# Design review: a minibinder against an archaeal OsmC family peroxiredoxin

The starting design is a helical minibinder of 65 residues, modelled against an OsmC family peroxiredoxin from Archaea. The target sequence may represent one domain of the protein.

Target: MFRPPTPSSMQWKRRILYGKLFRKNFLGLLMDSHVEWNGGKSLTCTDKQGFVMDLGWGGEGVTPVIATLHSCGACSLIDIVAGLKNRELIKASVDLDFERAEENPRVFTKIHMIYTIGGNDIPEKLVNRLIQQSHEKYCTISNMLKHTANISWELIME

Starting design: SREAIEAAVAAVAVDKSLSLAEKRARIRALLPDIPDYSDKDLSSIVLFGKIHNDPETRREFLGNQ

Computed backbone of the complex, before any changes:
């Protein structure tokens, strides 16, 4: 049974100034994401720009499931913050609860989001509209997850 | 339909032939639930529409995501 060859090392070996460092950098430029096991219960995730995220399991860090939940909240919150760039925004946060299926693959079945938005002269109706539009169309992550999860939200104005 | 209304709002937001004042007036007419939006609020709706639907504005505010 043949497997396709990995792109691992062939292209970057010719650029040796510091072998293993160049190898790592070249692979990062070729792929959108890299995830490296660190030897215990931890993982290091690196993107093409070199930004790093740490994950873990067994109590040793943010799990992939919780990181997905974080990303769901972050995705919609970014839409709200960006859409309010022309206002005096002081507080923006989202708190999330979830449920998962009991059987494997134990996907999210419910996600509830509580947005807290505070600032000067920011009407609740406007913020509700931005949240609604994010969930209906523009938030990539919640739109992926809503195929198997009921997603709901509420808004607290401070 | 609500989908059609929101598509029209997005199209107004990115229409380079319209001034901001013209965009606000058109969006006010498209959103029937009310005269409650101030000009500042309508400007926020325009900004949100541009951030998601105008490639240059998207890059400025959201990056290359």
């Amino acid at each position: 049974m043949f497997r396709p060859p990995t792109p691992s090392s062939m292209q970057w070996k010719r650029r040796i100034l510091y072998g293993k460092l160049f190898r790592k950098n070249f692979l990062g430029l070729l792929m959108d994401s890299h995830v490296e096991w660190n030897g215990g219960k931890s993982l290091t995730c690196t993107d093409k720009q070199g930004f790093v995220m740490d994950l873990g399991w067994g109590g040793e860090g943010v799990t992939p499931v919780i990181a997905t939940l974080h990303s769901c909240g972050a995705c919609s919150l970014i839409d709200i913050v960006a859409g309010l760039k022309n206002r005096e925004l002081i507080k923006a946060s989202v708190d999330l609860d979830f449920e998962r299926a009991e059987e494997n693959p134990r996907v999210f079945t419910k996600i509830h989001m509580i947005y807290t938005i505070g600032g000067n002269d920011i009407p609740e109706k406007l913020v509700n509209r931005l949240i609604q539009q994010s969930h209906e169309k523009y938030c990539t992550i919640s739109n992926m997850l809503k195929h198997t999860a009921n997603i709901s939200w509420e808004l607290i104005m401070e | 339909s609500r989908e059609a209304i929101e598509a029209a709002v997005a199209a107004v937001a990115v229409d380079k032939s319209l001034s901001l004042a013209e965009k606000r007036a058109r969006i006010r007419a498209l959103l029937p639930d009310i005269p409650d939006y101030s000009d500042k609020d309508l400007s926020s709706i325009v900004l949100f529409g541009k951030i998601h639907n105008d490639p240059e504005t998207r890059r400025e505010f959201l990056g290359n995501q």

Binder helix 3 supplies most of the interface. At its start, Lys40 and Asp41 meet target Arg87. In its middle, Ser44 and Ile45 lie against target Leu126, while Phe48 reaches target Leu130 and Tyr138. At its end, His52 and Asn53 hydrogen-bond to target Asp79 and Tyr138 respectively. Helix 1 and the loop before helix 3 add salt bridges, and Phe61 in helix 4 rests on target Lys85.

All structures and binding changes here are computed predictions, with nothing measured in the lab. Each candidate mutates the template, meaning the best binder design so far.

## Helix 1 and the ends of helix 3

Candidate 1 carries p.Arg2His and p.Ile51His, and its affinity is estimated to be far lower than the template's. In the template, Arg2 forms a salt bridge with target Glu136, and Ile51 rests on target Ala82. The candidate cannot be placed reliably, so its contacts are unknown. Histidine, mostly neutral yet polar, may be a poor substitute for both a long cation and a hydrophobic side chain.

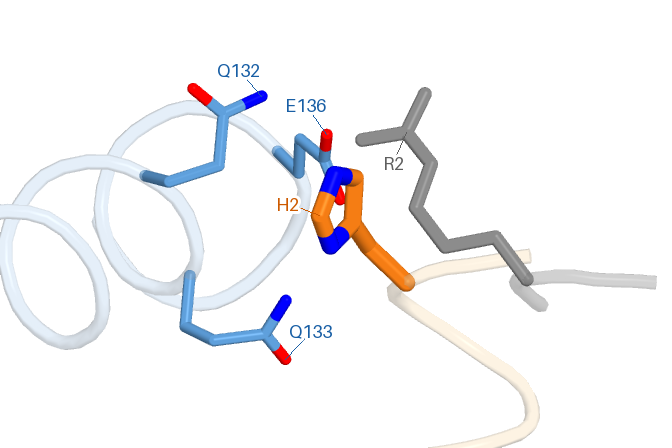
The p.Arg2His mutation is overlaid on the template's pose near target Gln133 and Glu136, with the old side chain gray, the new one orange and target residues blue. Only one of the repeated predictions is pictured each time, with dashes for its possible hydrogen bonds; the text goes by what most predictions agree on, which may be fewer bonds.

Between the template and candidate 2, with p.Glu6Tyr and p.Lys40Ile, the better predicted binder is the template by far. The mutations remove the charges that pair binder Glu6 with target Arg129 and binder Lys40 with target Asp121. No dependable pose emerges, perhaps because greasier side chains suit these charged patches poorly.

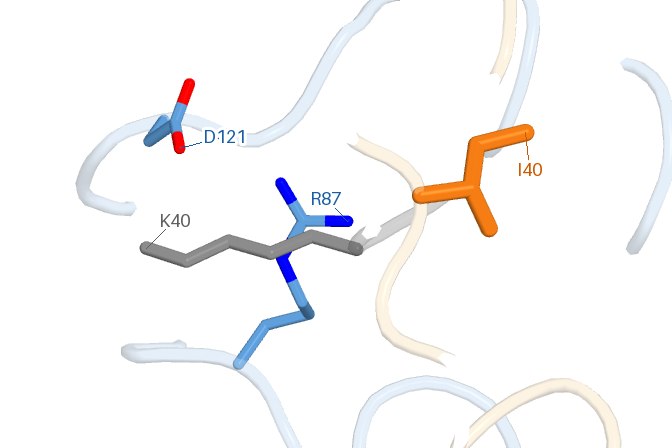
The p.Lys40Ile mutation is overlaid on the template's pose beside target Arg87 and Asp121.

Candidate 3 brings p.Glu6Asn and p.Lys40Gln: a better predicted binder, and the new template. The same salt bridges disappear, but polar contacts replace them. Binder Asn6 hydrogen-bonds to target Arg129 and still touches target Gln133, while binder Gln40 stays against target Arg87 and adds a backbone hydrogen bond with it. Neutral amides may work by keeping hydrogen bonds while removing a positive charge beside that arginine, though neither mutation is tested alone.

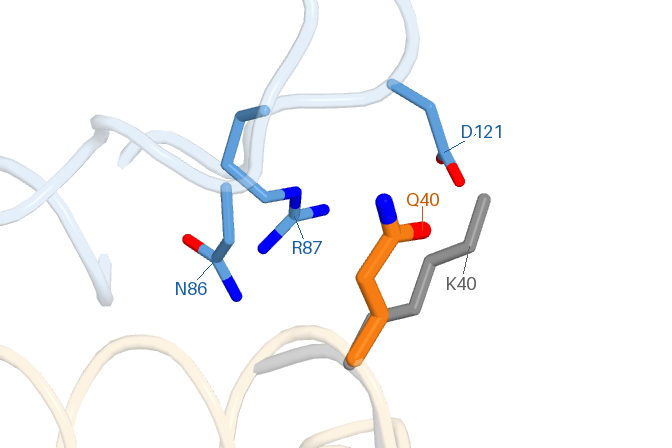
The p.Lys40Gln mutation appears with target Asn86, Arg87 and Asp121.

Candidate 4, with p.Ser1Asp and p.Asn6Glu, shows greatly reduced binding in the prediction. Binder residue 1 has no lasting target contact in either form. Glu6 regains its salt bridge with target Arg129, while binder Leu47 loses contact with target Lys85 and Asn86. These changes do not readily explain so large a drop, but restoring a salt bridge evidently guarantees nothing.

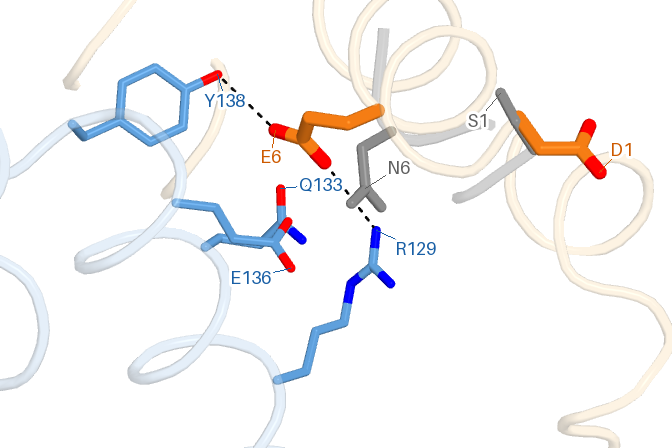
The p.Asn6Glu and p.Ser1Asp mutations appear with target Arg129, Gln133 and Glu136.

With p.Tyr37Phe and p.Asn53Phe in candidate 5, affinity is expected to fall sharply. The template's Tyr37 leans on target Leu126, and its Asn53 hydrogen-bonds to target Tyr138. Phenylalanine cannot make that bond, a plausible cost, but without a trustworthy pose the missing hydroxyl at binder position 37 remains a suspect too.

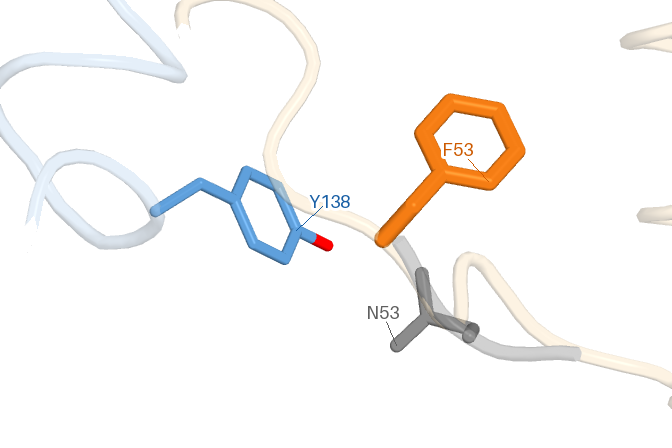
The p.Asn53Phe mutation is overlaid on the template's pose beside target Tyr138.

Candidate 6 combines p.Tyr37Asn and p.Gln40Arg, and its estimated affinity is far below the template's. Its placement is uncertain. The mutations remove the ring that meets target Leu126 and put a positive charge beside target Arg87, so lost packing and repulsion may both contribute.

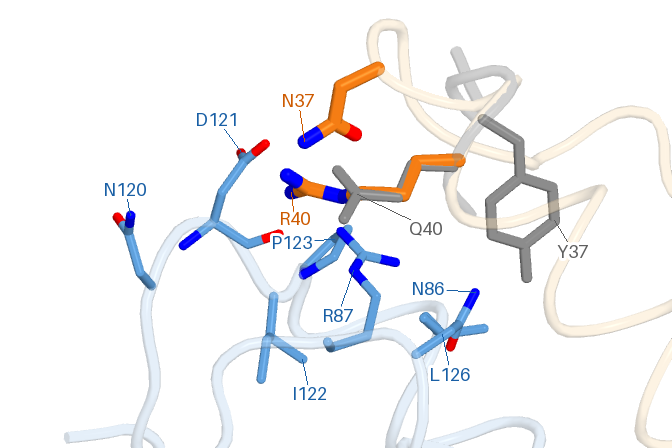
The p.Gln40Arg and p.Tyr37Asn mutations are overlaid on the template's pose near target Arg87, Pro123 and Leu126.

## The patch around target Arg87 and Leu126

Of the template and candidate 7, with p.Ser44Gly and p.Phe61Met, the template is predicted to bind far better. Its Ser44 hydrogen-bonds to target Asn86 and Arg87 and touches target Leu126, while its Phe61 lies on target Lys85. The candidate has no reliable pose. Glycine removes the hydroxyl and may loosen helix 3, and methionine gives up a flat aromatic surface.

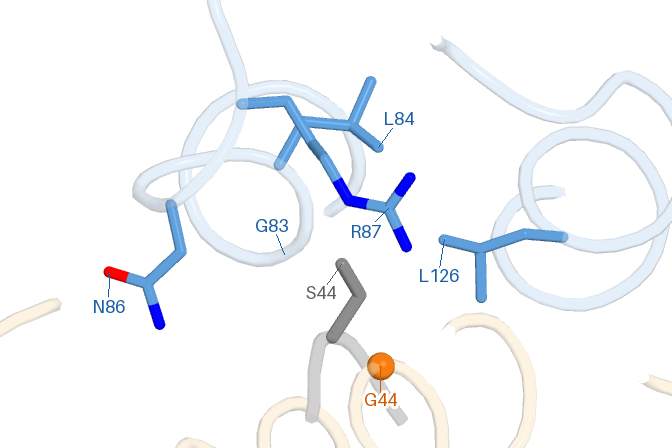
The p.Ser44Gly mutation appears with target Asn86, Arg87 and Leu126.

Candidate 8 brings p.Ile34Tyr and p.Ser44Tyr: a far worse predicted binder. In the template, Ile34 only grazes target Lys125, whereas Ser44 sits among target Asn86, Arg87 and Leu126. A tyrosine may be too large for the latter site, although the pose is too uncertain to confirm a clash.

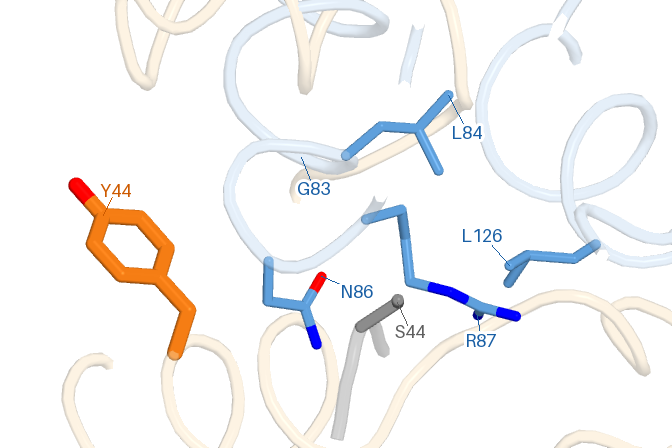
The p.Ser44Tyr mutation is overlaid on the template's pose among target Asn86, Arg87 and Leu126.

Candidate 9, with p.Pro35Ala and p.Asp41Glu, shows much weaker modelled binding. The template's Pro35 makes no persistent contact, while its Asp41 pairs with target Arg87 and touches target Pro123 and Leu126. No clear pose results. Glutamate keeps the charge but may overreach, and losing proline may relax the binder loop.

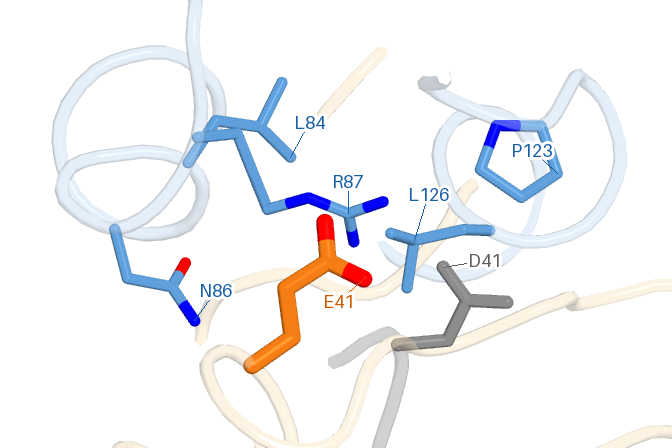
The p.Asp41Glu mutation is overlaid on the template's pose near target Arg87, Pro123 and Leu126.

## The face around target Tyr138 and its flanks

With p.Asn6Arg and p.Leu62Met in candidate 10, affinity is predicted to decrease. Binder Arg6 gives up the hydrogen bond to target Arg129, pairs with target Glu136 and lies along target Gln133, Lys137 and Tyr138. Binder Met62 settles on target Ile78, which leucine only brushes, while binder Gln65 loses its contact there. The new contacts apparently fail to repay what they displace.

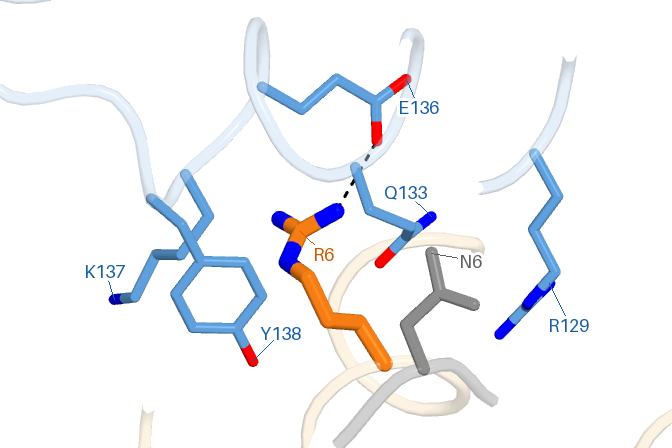
The p.Asn6Arg mutation appears with target Arg129, Gln133, Glu136 and Lys137.

Candidate 11 carries p.Asp41Ser and p.Phe48Leu, and its affinity is estimated to be far lower than the template's. Serine cannot keep the salt bridge to target Arg87. Binder Phe48 spans target Asp79, Gly83, Leu130, Gln133 and Tyr138, a surface that leucine probably cannot cover. Either loss could explain why the candidate finds no convincing pose.

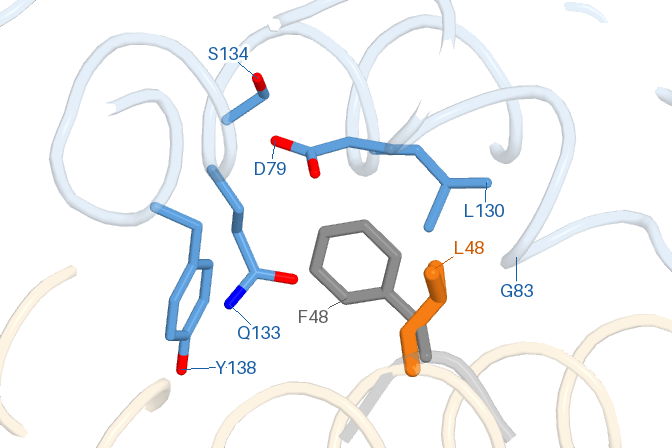
The p.Phe48Leu mutation is overlaid on the template's pose among target Asp79, Leu130, Gln133 and Tyr138.

Between the template and candidate 12, with p.Asn6Glu and p.Asn53Tyr, the prediction strongly favors the template. Its two asparagines hydrogen-bond to target Arg129 and Tyr138 respectively, and their replacements cannot be placed with confidence. The result echoes candidates 4 and 5, suggesting a preference for compact amides at one or both sites.

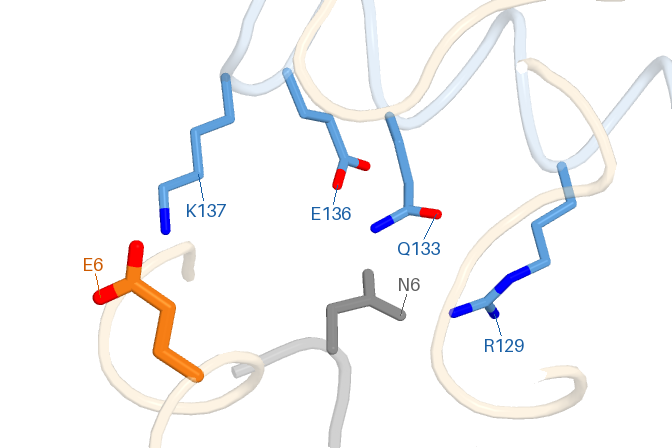
The p.Asn6Glu mutation is overlaid on the template's pose near target Arg129, Gln133 and Glu136.

Candidate 13 brings p.Ser44Asp and p.Gly49Glu: a better predicted binder, which becomes the template. Binder Asp44 trades serine's hydrogen bonds for a salt bridge with target Arg87 and stays against target Leu126. Where Gly49 has no stable contact, binder Glu49 lies against target Tyr138 and hydrogen-bonds to it, and it may also steady the helix. Together these seem to outweigh the contacts that binder Tyr37, Asp41 and Leu47 lose with target Leu126, Pro123 and Lys85 respectively.

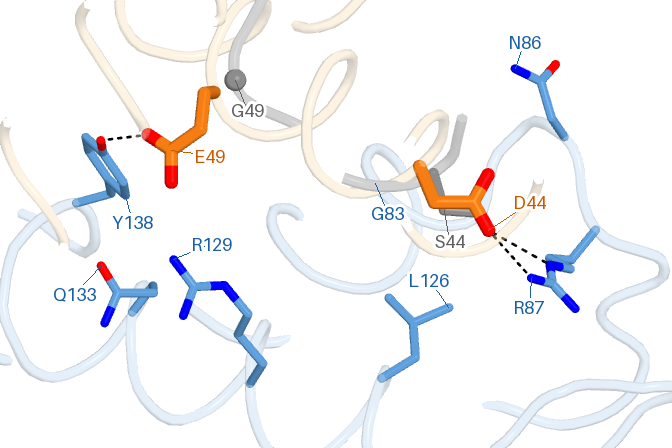
The p.Ser44Asp and p.Gly49Glu mutations appear with target Arg87, Leu126 and Tyr138.

Candidate 14, with p.Ala7Glu and p.Leu47Val, shows essentially unchanged predicted binding, so the template stays. Binder Glu7 forms a salt bridge with target Lys137 where alanine has no regular partner. Binder Val47 rests on target Lys85, which leucine only skims. The added contacts may matter little, or the mutations may offset each other.

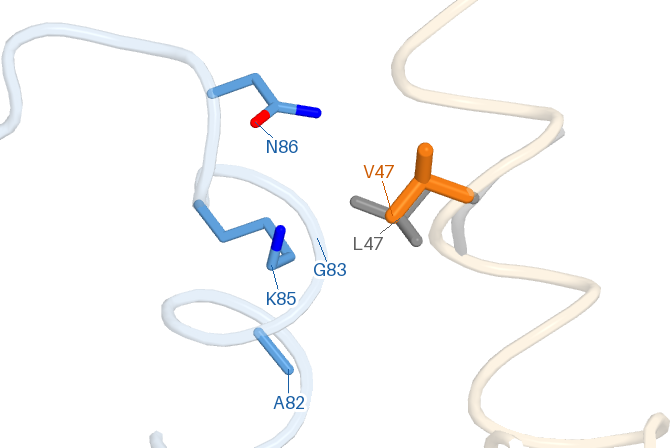
The p.Leu47Val mutation appears with target Ala82, Lys85 and Asn86.

Given p.His52Tyr and p.Gln65Trp in candidate 15, affinity is expected to drop. Like histidine, binder Tyr52 hydrogen-bonds to target Asp79 and touches target Tyr138. Binder Trp65 reaches target Cys75 and Ile78, whereas the template's Gln65 has no consistent contact. The contacts do not explain the loss.

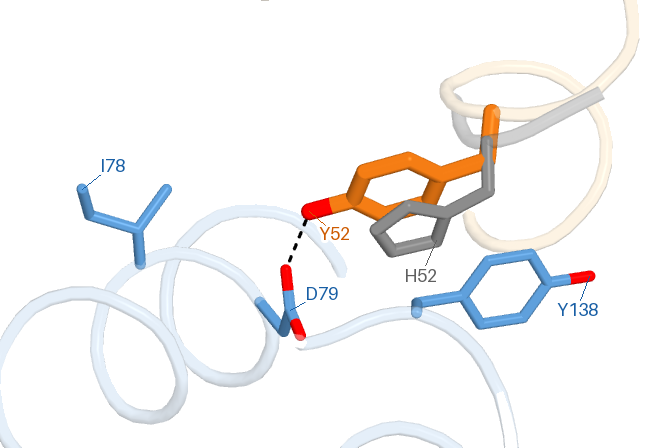
The p.His52Tyr mutation appears with target Ile78, Asp79 and Tyr138.

## The binder loop beside target Lys125

Candidate 16 combines p.Ala7Glu and p.Ile34Gly, and its estimated affinity is higher than the template's, so both mutations carry forward. Binder Glu7 now only brushes target Lys137, and Gly34 gives up isoleucine's faint contact with target Lys125. Neighboring binder Asp33, however, gains packing and a salt bridge with that lysine. Glycine may let the loop turn this acid toward the target. That reading fits the lack of gain in candidate 14, which shares p.Ala7Glu, but neither mutation is isolated.

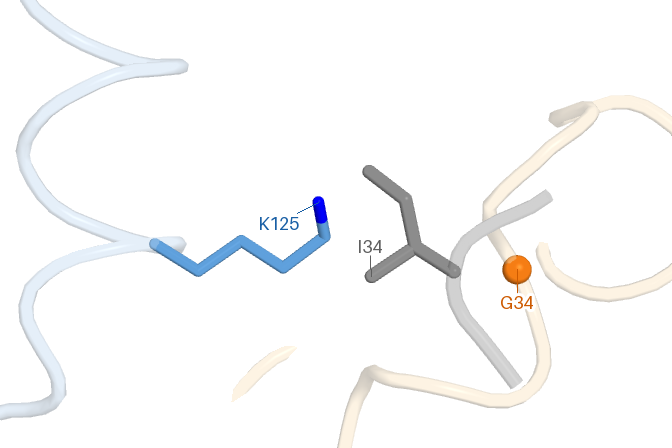
The p.Ile34Gly mutation appears with target Lys125.

Of the template and candidate 17, with p.Tyr37Glu and p.Asp44Asn, the template is by far the better predicted binder. Binder Glu37 loses tyrosine's contact with target Lys125. Binder Asn44 still touches target Leu126 but replaces the salt bridge with hydrogen bonds to target Arg87 and the backbone of target Gly83. Binder Asp36 also releases target Lys125, and binder Ile45 leaves target Leu126. Another acid may disturb this already acidic loop, and the lost charge at position 44 may add to the cost.

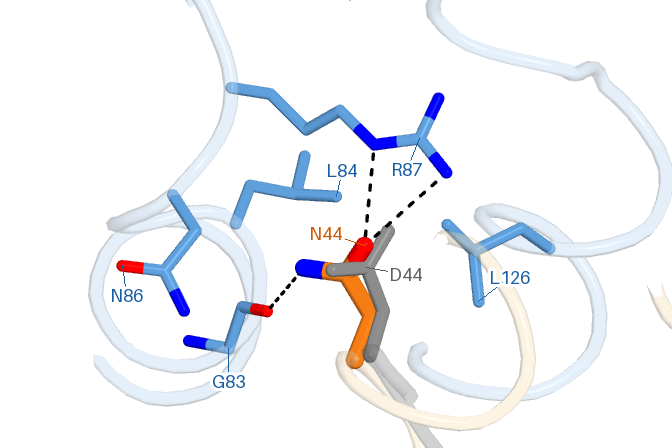
The p.Asp44Asn mutation appears with target Gly83, Arg87 and Leu126.

## The interface as a whole

Candidate 16 is the best design overall, carrying p.Glu6Asn, p.Ala7Glu, p.Ile34Gly, p.Lys40Gln, p.Ser44Asp and p.Gly49Glu. It is predicted to bind far better than the starting design, and its interface is modelled with confidence.

Final design: SREAINEAVAAVAVDKSLSLAEKRARIRALLPDGPDYSDQDLSDIVLFEKIHNDPETRREFLGNQ

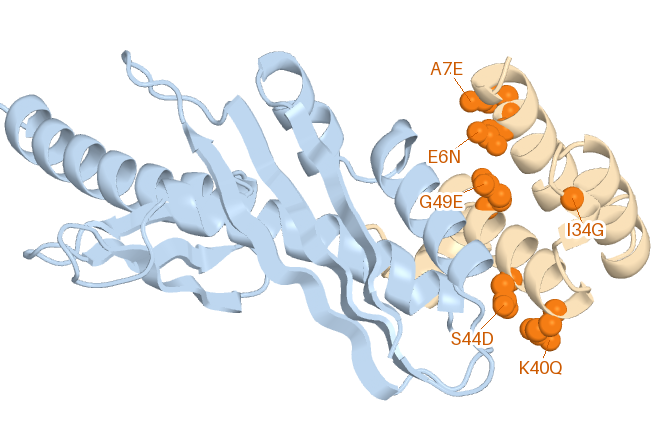
The final complex shows the target in pale blue and the binder in pale orange, with side chains that differ from the start as orange spheres.

Because every candidate changes two residues, preferences at single positions remain inferences. The predictions favor short acids facing the target's basic residues: binder Asp41 and Asp44 at target Arg87, and binder Asp33 and Asp36 at target Lys125, with Gly34 and Tyr37 in the same binder loop. They favor neutral amides at binder positions 6 and 40, facing target Arg129 and Arg87.

At the center, the favored design keeps hydrophobic Ile45 on target Leu126 and aromatic Phe48 against target Leu130 and Tyr138, with polar Glu49, His52 and Asn53 around that tyrosine. At the edges, binder Arg2 pairs with target Glu136, while nonpolar Ile51 and Phe61 cover target Ala82 and Lys85.

The predictions disfavor candidates with glycine, tyrosine or asparagine at binder position 44, aromatic rings at 53, leucine at 48, arginine or isoleucine at 40, or the tested replacements for Tyr37 and Asp41. They also give no support to adding contacts for their own sake, since candidates that gain packing on target Ile78 still lose predicted affinity.